# A nanobody against a PilZ domain-containing protein

The starting design is a 120-residue nanobody that sits against helices and loops of a PilZ domain-containing protein from unclassified Acidobacteriota. All structures and binding outcomes here are computed, not measured.

Target: MKINSIVIVNLLAPKQRFFGRLQDISTAGVTVRGIDLDAFEDWIENIQGHEESGVQPTTIFFPLHRVEKIILDEGIGAIPSLSNTFLTKVGCSVEDYLE

Starting nanobody: EVQLVESGGGLVKPGGSLRLSCAASGFSLSNSALAWFRQAPGKEREFVSAISLRGSTYYADSVKGRFTISRDNAKNSLYLQMNSLRAEDTAVYYCAAKEFYRGRLIETYWGQGTLVTVSS

Predicted starting complex, target first:
């Protein structure tokens, strides 16, 4: 798992899935610039509708005790990655939105 | 004042090649994510290819290996080299530019399109 990979972070206490670019990983925790995964479709719709008032990426540090696992965003068989879904719907790489 | 202008479309036989150009004026492509889209008659506009701010290239599965996207920042232009053309590539091709500042989308610009017809 390399820095700047696009990942999904599974969190505990409370349970949450956070989608974004992995900025840092250490024994203290992980820093990710991204969005709550539950807001992914809304984020795409806001971009497609040219609405800047909706979901926006944030940079968040998660203490390691909250991190269950970090999953690389990749395609599985015929199921595209979230990055590829974003690319085909928006026409722009998700990395450009997560700078 | 801001324009994207496509050129290079035309009639070509299956298996042939075309090179599309998209010239930008009124803004710099160097801070933009760039893309080609196409729309066939009676169909929705579909993604063809993109080049990211950092220069990574992306392609729809239907065109991988046949199409190549590139940019020339000195000429403020975007290109699409189309090889091994097929009848299903027939469409109006649009270039698009998404201008970013510090991770925020500032503006999206669209060209007016260039027609590519692949027919015997």
């Amino acid at each position: 798992m390399k820095i700047n990979s696009i990942v999904i972070v599974n969190l505990l206490a409370p349970k949450q899935r956070f989608f974004g670019r992995l900025q840092d990983i250490s024994t203290a925790g992980v820093t990710v610039r991204g969005i709550d995964l539950d807001a992914f479709e809304d984020w795409i719709e806001n971009i497609q509708g040219h609405e800047e008032s909706g979901v926006q990426p944030t940079t968040i540090f998660f203490p390691l005790h909250r991190v269950e696992k970090i999953i690389l965003d990749e395609g599985i068989g015929a199921i595209p990655s979230l990055s590829n879904t974003f690319l085909t719907k928006v026409g722009c790489s998700v990395e450009d939105y997560l700078e | 004042e801001v324009q994207l202008v496509e050129s290079g479309g035309g009639l070509v036989k299956p298996g042939g090649s075309l090179r599309l150009s998209c010239a930008a004026s009124g803004f710099s492509l160097s801070n933009s994510a760039l893309a080609w889209f196409r729309q066939a008659p009676g169909k929705e506009r579909e993604f063809v290819s993109a080049i990211s701010l950092r220069g990574s290239t992306y392609y729809a599965d239907s065109v991988k290996g046949r199409f190549t996207i590139s940019r020339d920042n000195a000429k403020n232009s975007l290109y699409l080299q189309m090889n091994s053309l097929r009848a299903e590539d027939t469409a109006v091709y649009y270039c698009a530019a998404k201008e970013f500042y510090r991770g925020r989308l500032i503006e999206t610009y669209w060209g007016q399109g260039t027609l590519v017809t692949v027919s015997s």

Numbering is sequential along each chain rather than by an antibody scheme. The binder's A35, F37 and F47 gather around target G91. In its CDR2 loop, L53 and Y58 meet target D96 and L87 respectively, while CDR3 covers target V90, C92 and Y97.

Each trial edits the reference, the best design so far, and only improvements carry forward. Edited residues are the binder's; the partners they touch are the target's.

## The loops around target C92, D96 and Y97

F100 rests on C92, D96 and Y97, and R104 grazes Q56. Do F100→W and R104→Q make a worse binder?

Prediction: Yes, far worse. No reliable pose emerges; tryptophan may be too bulky here.

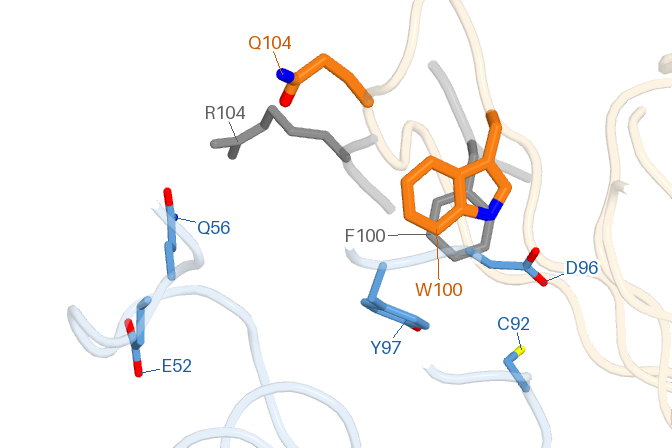
F100→W and R104→Q near target Q56, C92 and Y97, with old side chains gray, new ones orange and target residues blue. Only one of the repeated predictions is pictured each time, with dashes for its possible hydrogen bonds; a bond that most other predictions lack is treated as absent in the text.

S52 lies at the edge of S93 and D96. Does S52→I, with F100→Y over C92 and Y97, raise, lower or preserve binding?

Prediction: It lowers it sharply. The binder's placement becomes uncertain, perhaps because the branched isoleucine or tyrosine's hydroxyl lacks room.

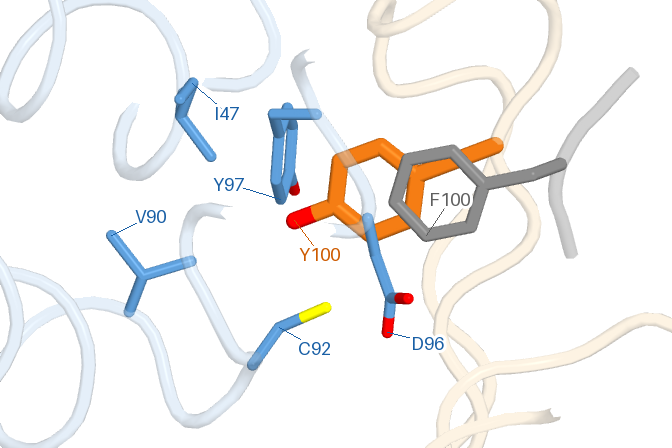
F100→Y, laid onto the earlier pose, near target C92, D96 and Y97.

A33 in CDR1 skims C92 and D96, which F100 also covers. Would A33→Y with F100→K loosen the grip?

Prediction: Yes, greatly. No dependable pose remains. Tyrosine may crowd the site, and lysine offers no flat ring for packing.

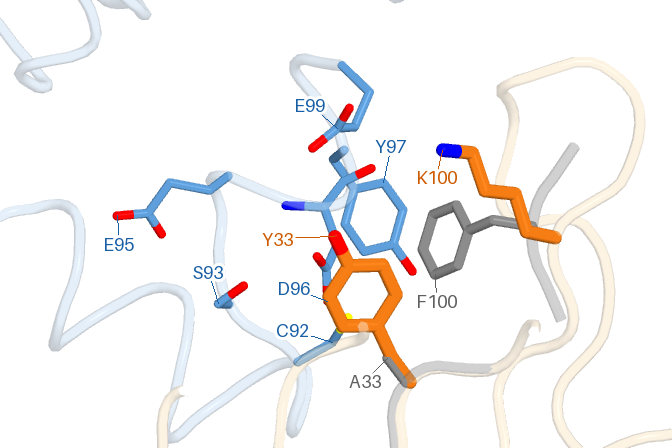
A33→Y and F100→K, laid onto the earlier pose, near target C92, D96 and Y97.

G103 brushes D96, Y97 and E99, and R104 brushes Q56. How do G103→S and R104→Y change binding?

Prediction: They erode it. The pose is too uncertain to show why.

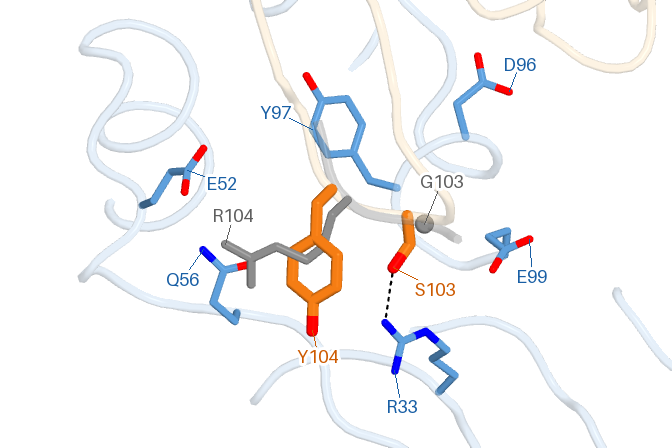
G103→S and R104→Y near target Q56, Y97 and E99.

R54 forms a salt bridge with E99, which G103 grazes. Is binding worse after R54→K and G103→S?

Prediction: No, about the same, so the reference stands. K54 loses the bridge, while S103 hydrogen-bonds to E99's backbone, possibly compensating.

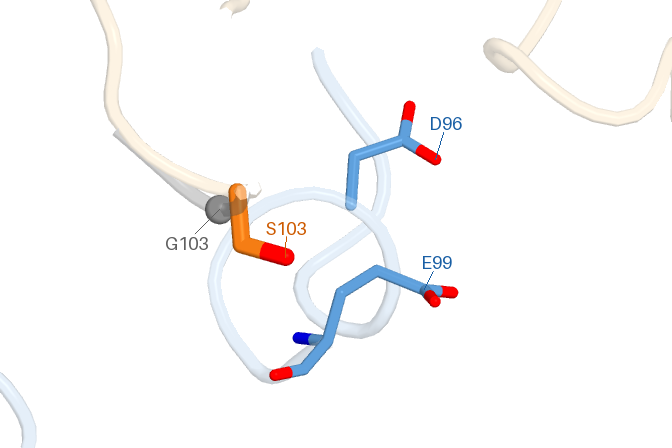
G103→S near target D96 and E99.

A33 skims C92 and D96, and K98 lies against V90 and C92. Do A33→S and K98→H raise, lower or preserve binding?

Prediction: They raise it, and both carry forward. S33 hydrogen-bonds to D96, and H98 to Y97 and V90's backbone. Compact polar side chains probably help by adding bonds while preserving packing.

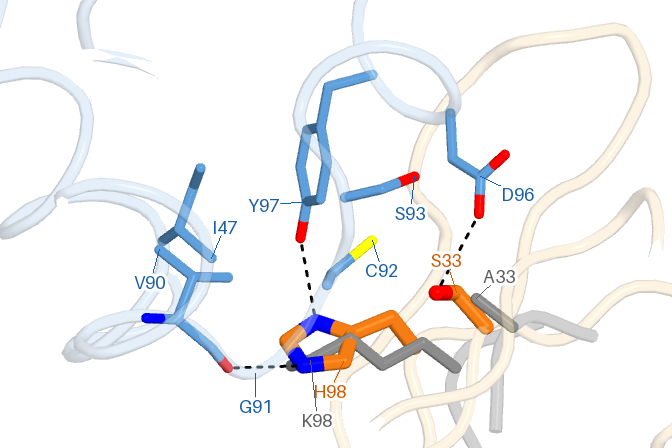
A33→S and K98→H near target V90, D96 and Y97.

## Target G91 and the H50 flank

L34 just reaches G91, as does A50, which also brushes L87. Would L34→I and A50→F cost grip?

Prediction: Yes, it loosens. F50 presses on C92 and S93, the pose shifts, and binder A35 and F37 lose their packing against G91. The added ring may wedge the surfaces apart.

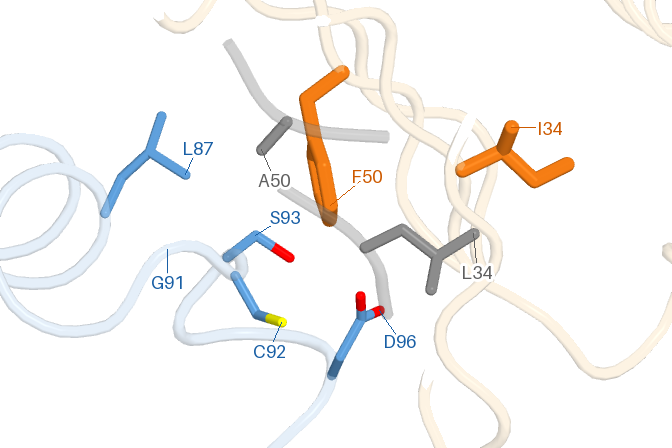
L34→I and A50→F near target G91, C92 and S93.

H98 bonds to V90 and Y97, and T108 leans on H50. What do H98→Q and T108→E do to binding?

Prediction: They weaken it. In a shifted pose, Q98 only grazes C92 and E108 finds no lasting partner. Flexible glutamine may not reproduce histidine's bonding geometry.

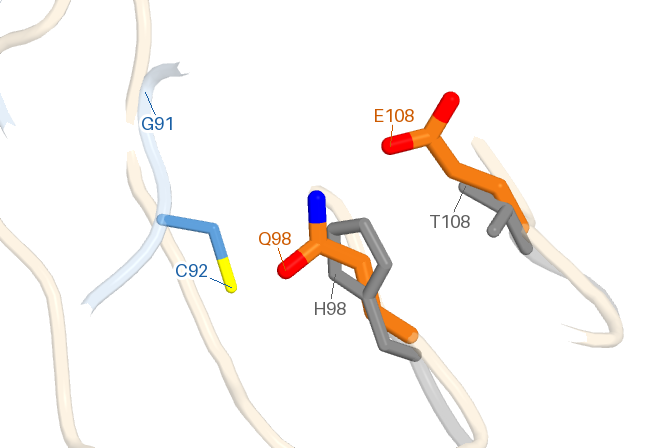
H98→Q and T108→E near target G91 and C92, with the old binder laid onto the new pose.

S33 contacts C92 and bonds to D96, while L34 skims G91. Is the binder worse with S33→T and L34→Y?

Prediction: Yes, it binds worse. T33 loses the bond, Y34 gains nothing, and binder F100 slips off D96, suggesting that extra bulk disturbs neighboring packing.

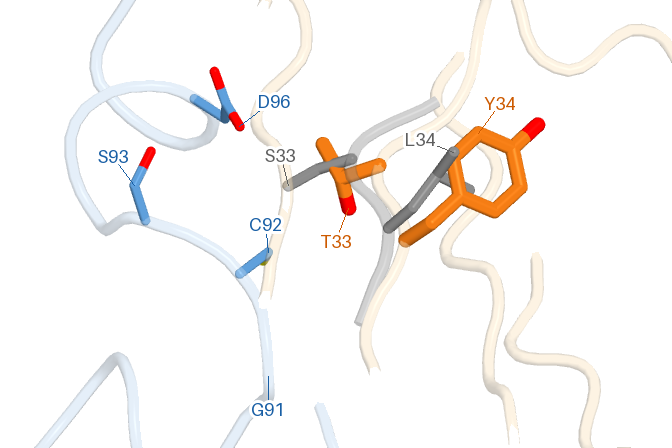
S33→T and L34→Y near target G91, C92 and D96.

R54 pairs with E99, and T108 meets H50. Do R54→K and T108→Y strengthen, weaken or preserve binding?

Prediction: They strengthen it, and both are kept. K54 retains the salt bridge this time. Y108 keeps H50 and hydrogen-bonds to V90's backbone, while binder H98 settles against Y97. Tyrosine's longer reach plausibly contributes.

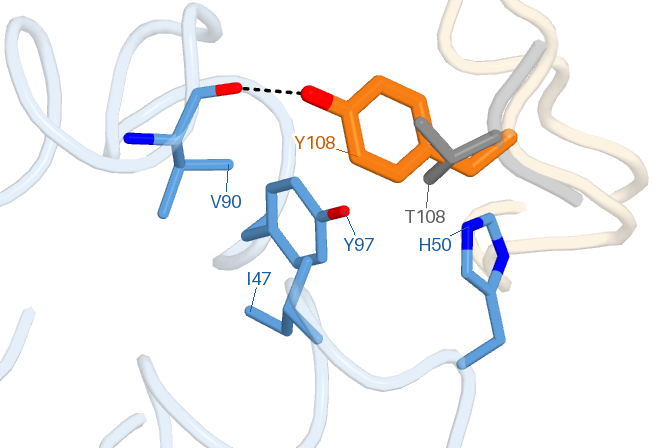
T108→Y near target H50, V90 and Y97.

Y101 has no stable partner, while Y108 holds H50 and V90. Would Y101→R and Y108→R loosen the grip?

Prediction: No, it tightens, and both join the reference. R108 lies against I47 and bonds to the backbones of I47 and V90; arginine's long, hydrogen-donating side chain likely suits backbone carbonyls. R101 makes no lasting contact, leaving its role unclear.

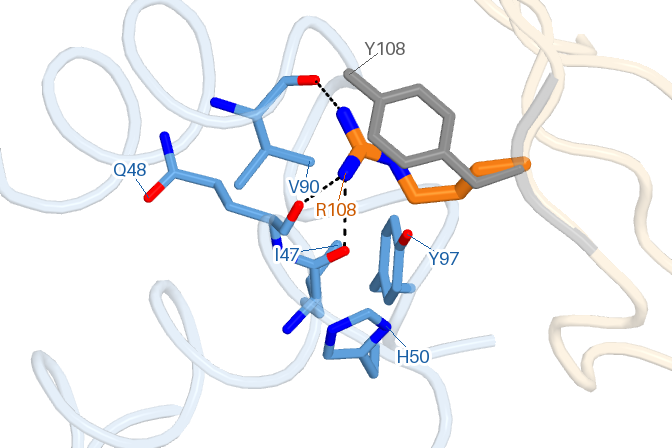
Y108→R near target I47, H50 and V90.

## The surface from target I47 to D96

H98 bonds to V90 and Y97, and R108 to I47 and V90. How does reverting them, H98→K and R108→T, change binding?

Prediction: It erodes it. K98 still meets V90 and C92, and T108 only brushes H50. The lost hydrogen bonds probably explain the decline.

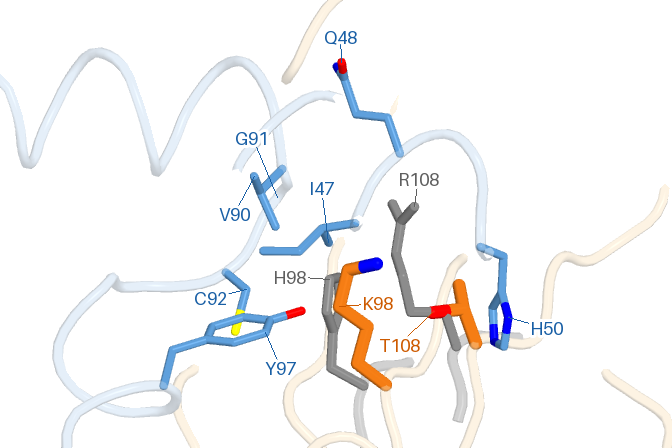
H98→K and R108→T near target I47, V90 and Y97.

With H98 engaging V90, C92 and Y97, and G103 grazing E99, do H98→K and G103→S make a worse binder?

Prediction: Yes, much worse. K98 bonds to V90 but loses Y97, binder F100 leaves C92, and binder R108 loses its V90 bond. Gains such as S103 settling against E99 apparently cannot compensate.

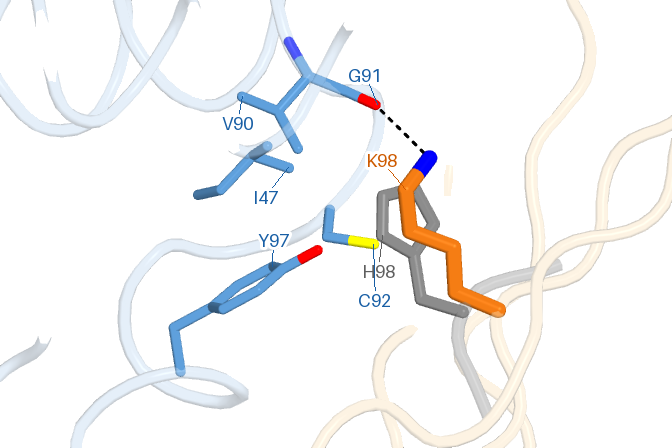
H98→K near target V90, C92 and Y97.

S33 touches C92 and bonds to D96; G55 has no steady partner. Do S33→A and G55→D raise, lower or preserve binding?

Prediction: They raise it, and both carry forward. A33 keeps C92 without the D96 bond, and D55 makes no lasting contact. These contacts do not explain the gain.

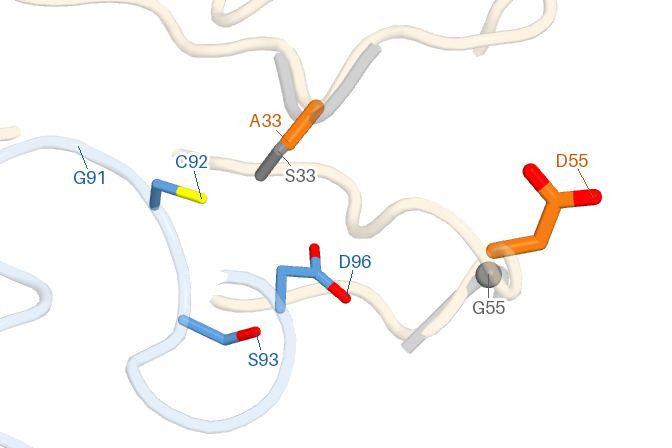
S33→A and G55→D with target C92 and D96.

F100 covers C92, D96 and Y97, while R108 bonds to I47 and leans on H50. Would F100→Y and R108→K cost grip?

Prediction: Yes, a great deal. Y100 only skims those partners, and K108 merely grazes Q48. Even conservative swaps seem to upset the fit.

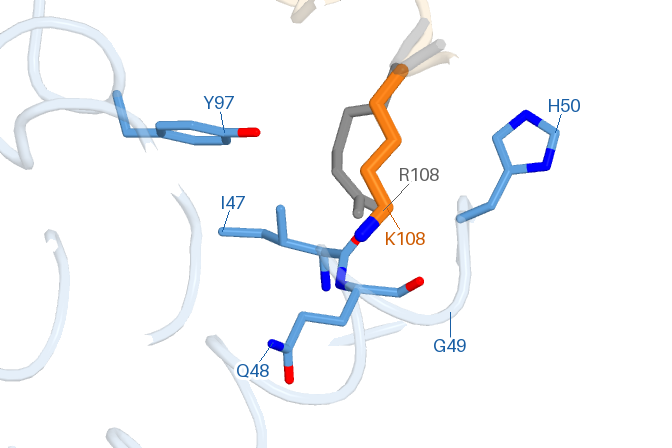
R108→K near target I47, Q48 and H50.

Y58 rests on L87 and S93, and H98 bonds to V90 and Y97. How do Y58→H and H98→L affect binding?

Prediction: They erode it severely. H58 keeps only L87, L98 packs against C92 and Y97, and binder L53 loses its backbone bond to D96. Leucine's nonpolar side chain cannot hydrogen-bond, which probably contributes.

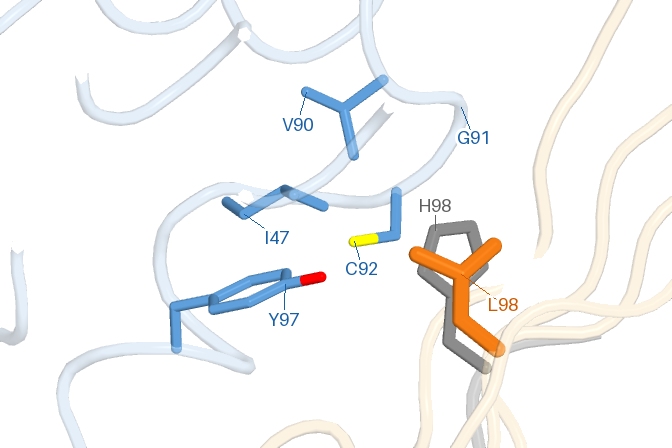
H98→L near target V90, C92 and Y97.

H98 bonds to V90 and Y97, and L105 lies against Y97. Is binding worse after H98→W and L105→I?

Prediction: Yes, far worse. I105 keeps Y97, and W98 covers V90, G91 and C92 without histidine's hydrogen bonds. Ring packing alone seems insufficient.

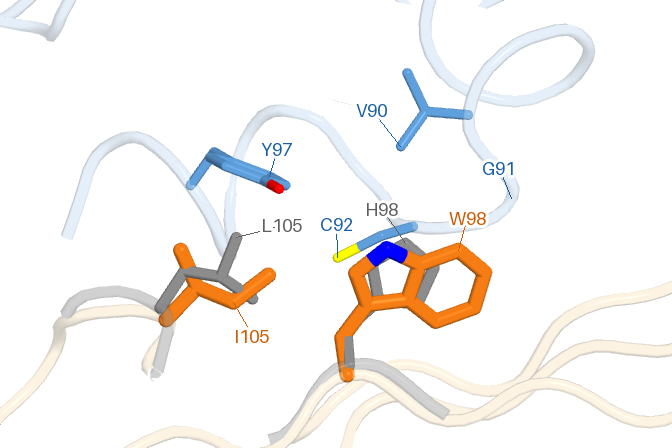
H98→W and L105→I near target V90, C92 and Y97.

A33 sits on C92, and R108 holds I47 and H50. Do A33→L and R108→L raise, lower or preserve binding?

Prediction: They lower it steeply. L33 reaches D96, but binder L53 loses D96 and binder F100 loses C92, suggesting crowding. L108 makes only glancing contact, with no bond to I47.

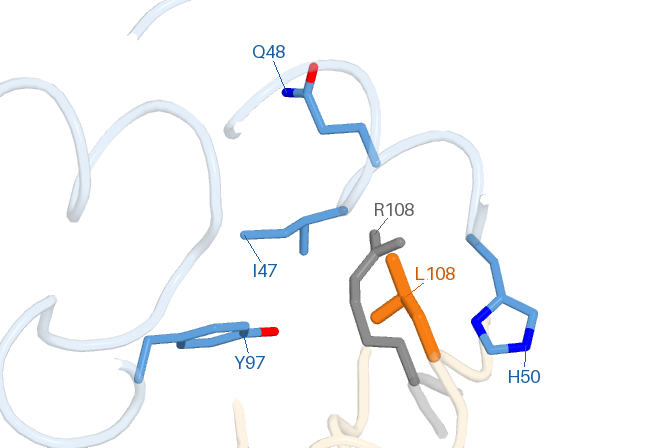
R108→L near target I47, Q48 and H50.

## The whole interface

The best design comes from the S33→A and G55→D trial and is predicted to bind far better than the start. It carries R54→K, G55→D, K98→H, Y101→R and T108→R, with position 33 back to alanine.

Best design: EVQLVESGGGLVKPGGSLRLSCAASGFSLSNSALAWFRQAPGKEREFVSAISLKDSTYYADSVKGRFTISRDNAKNSLYLQMNSLRAEDTAVYYCAAHEFRRGRLIERYWGQGTLVTVSS

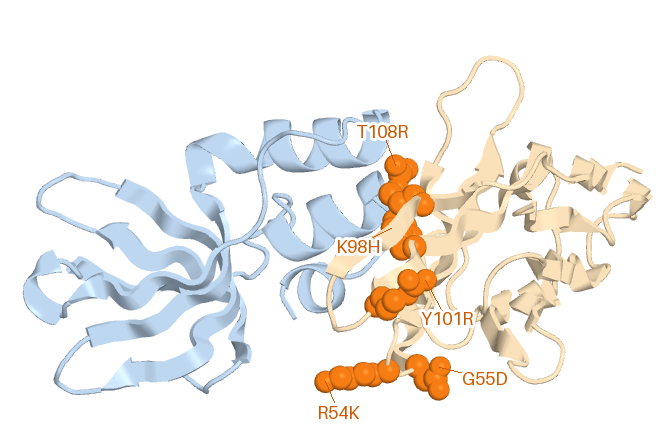
The final complex, target pale blue and binder pale orange, with side chains that differ from the start as orange spheres.

What does this target want? Because edits come in pairs, single-position preferences are inferences. The predictions favor a CDR3 with histidine at 98, bonding to target Y97 and the V90 backbone; phenylalanine at 100, covering target C92, D96 and Y97; and arginine at 108, reaching the target's I47 backbone. Binder A35, F37, F47, L53, Y58 and L105 supply the surrounding, largely hydrophobic packing.

They also favor keeping binder positions 33 and 50 small. They disfavor added bulk there, any tested replacement of F100, and side chains at 98 or 108 that give up those hydrogen bonds, even when the charge or an aromatic ring is retained.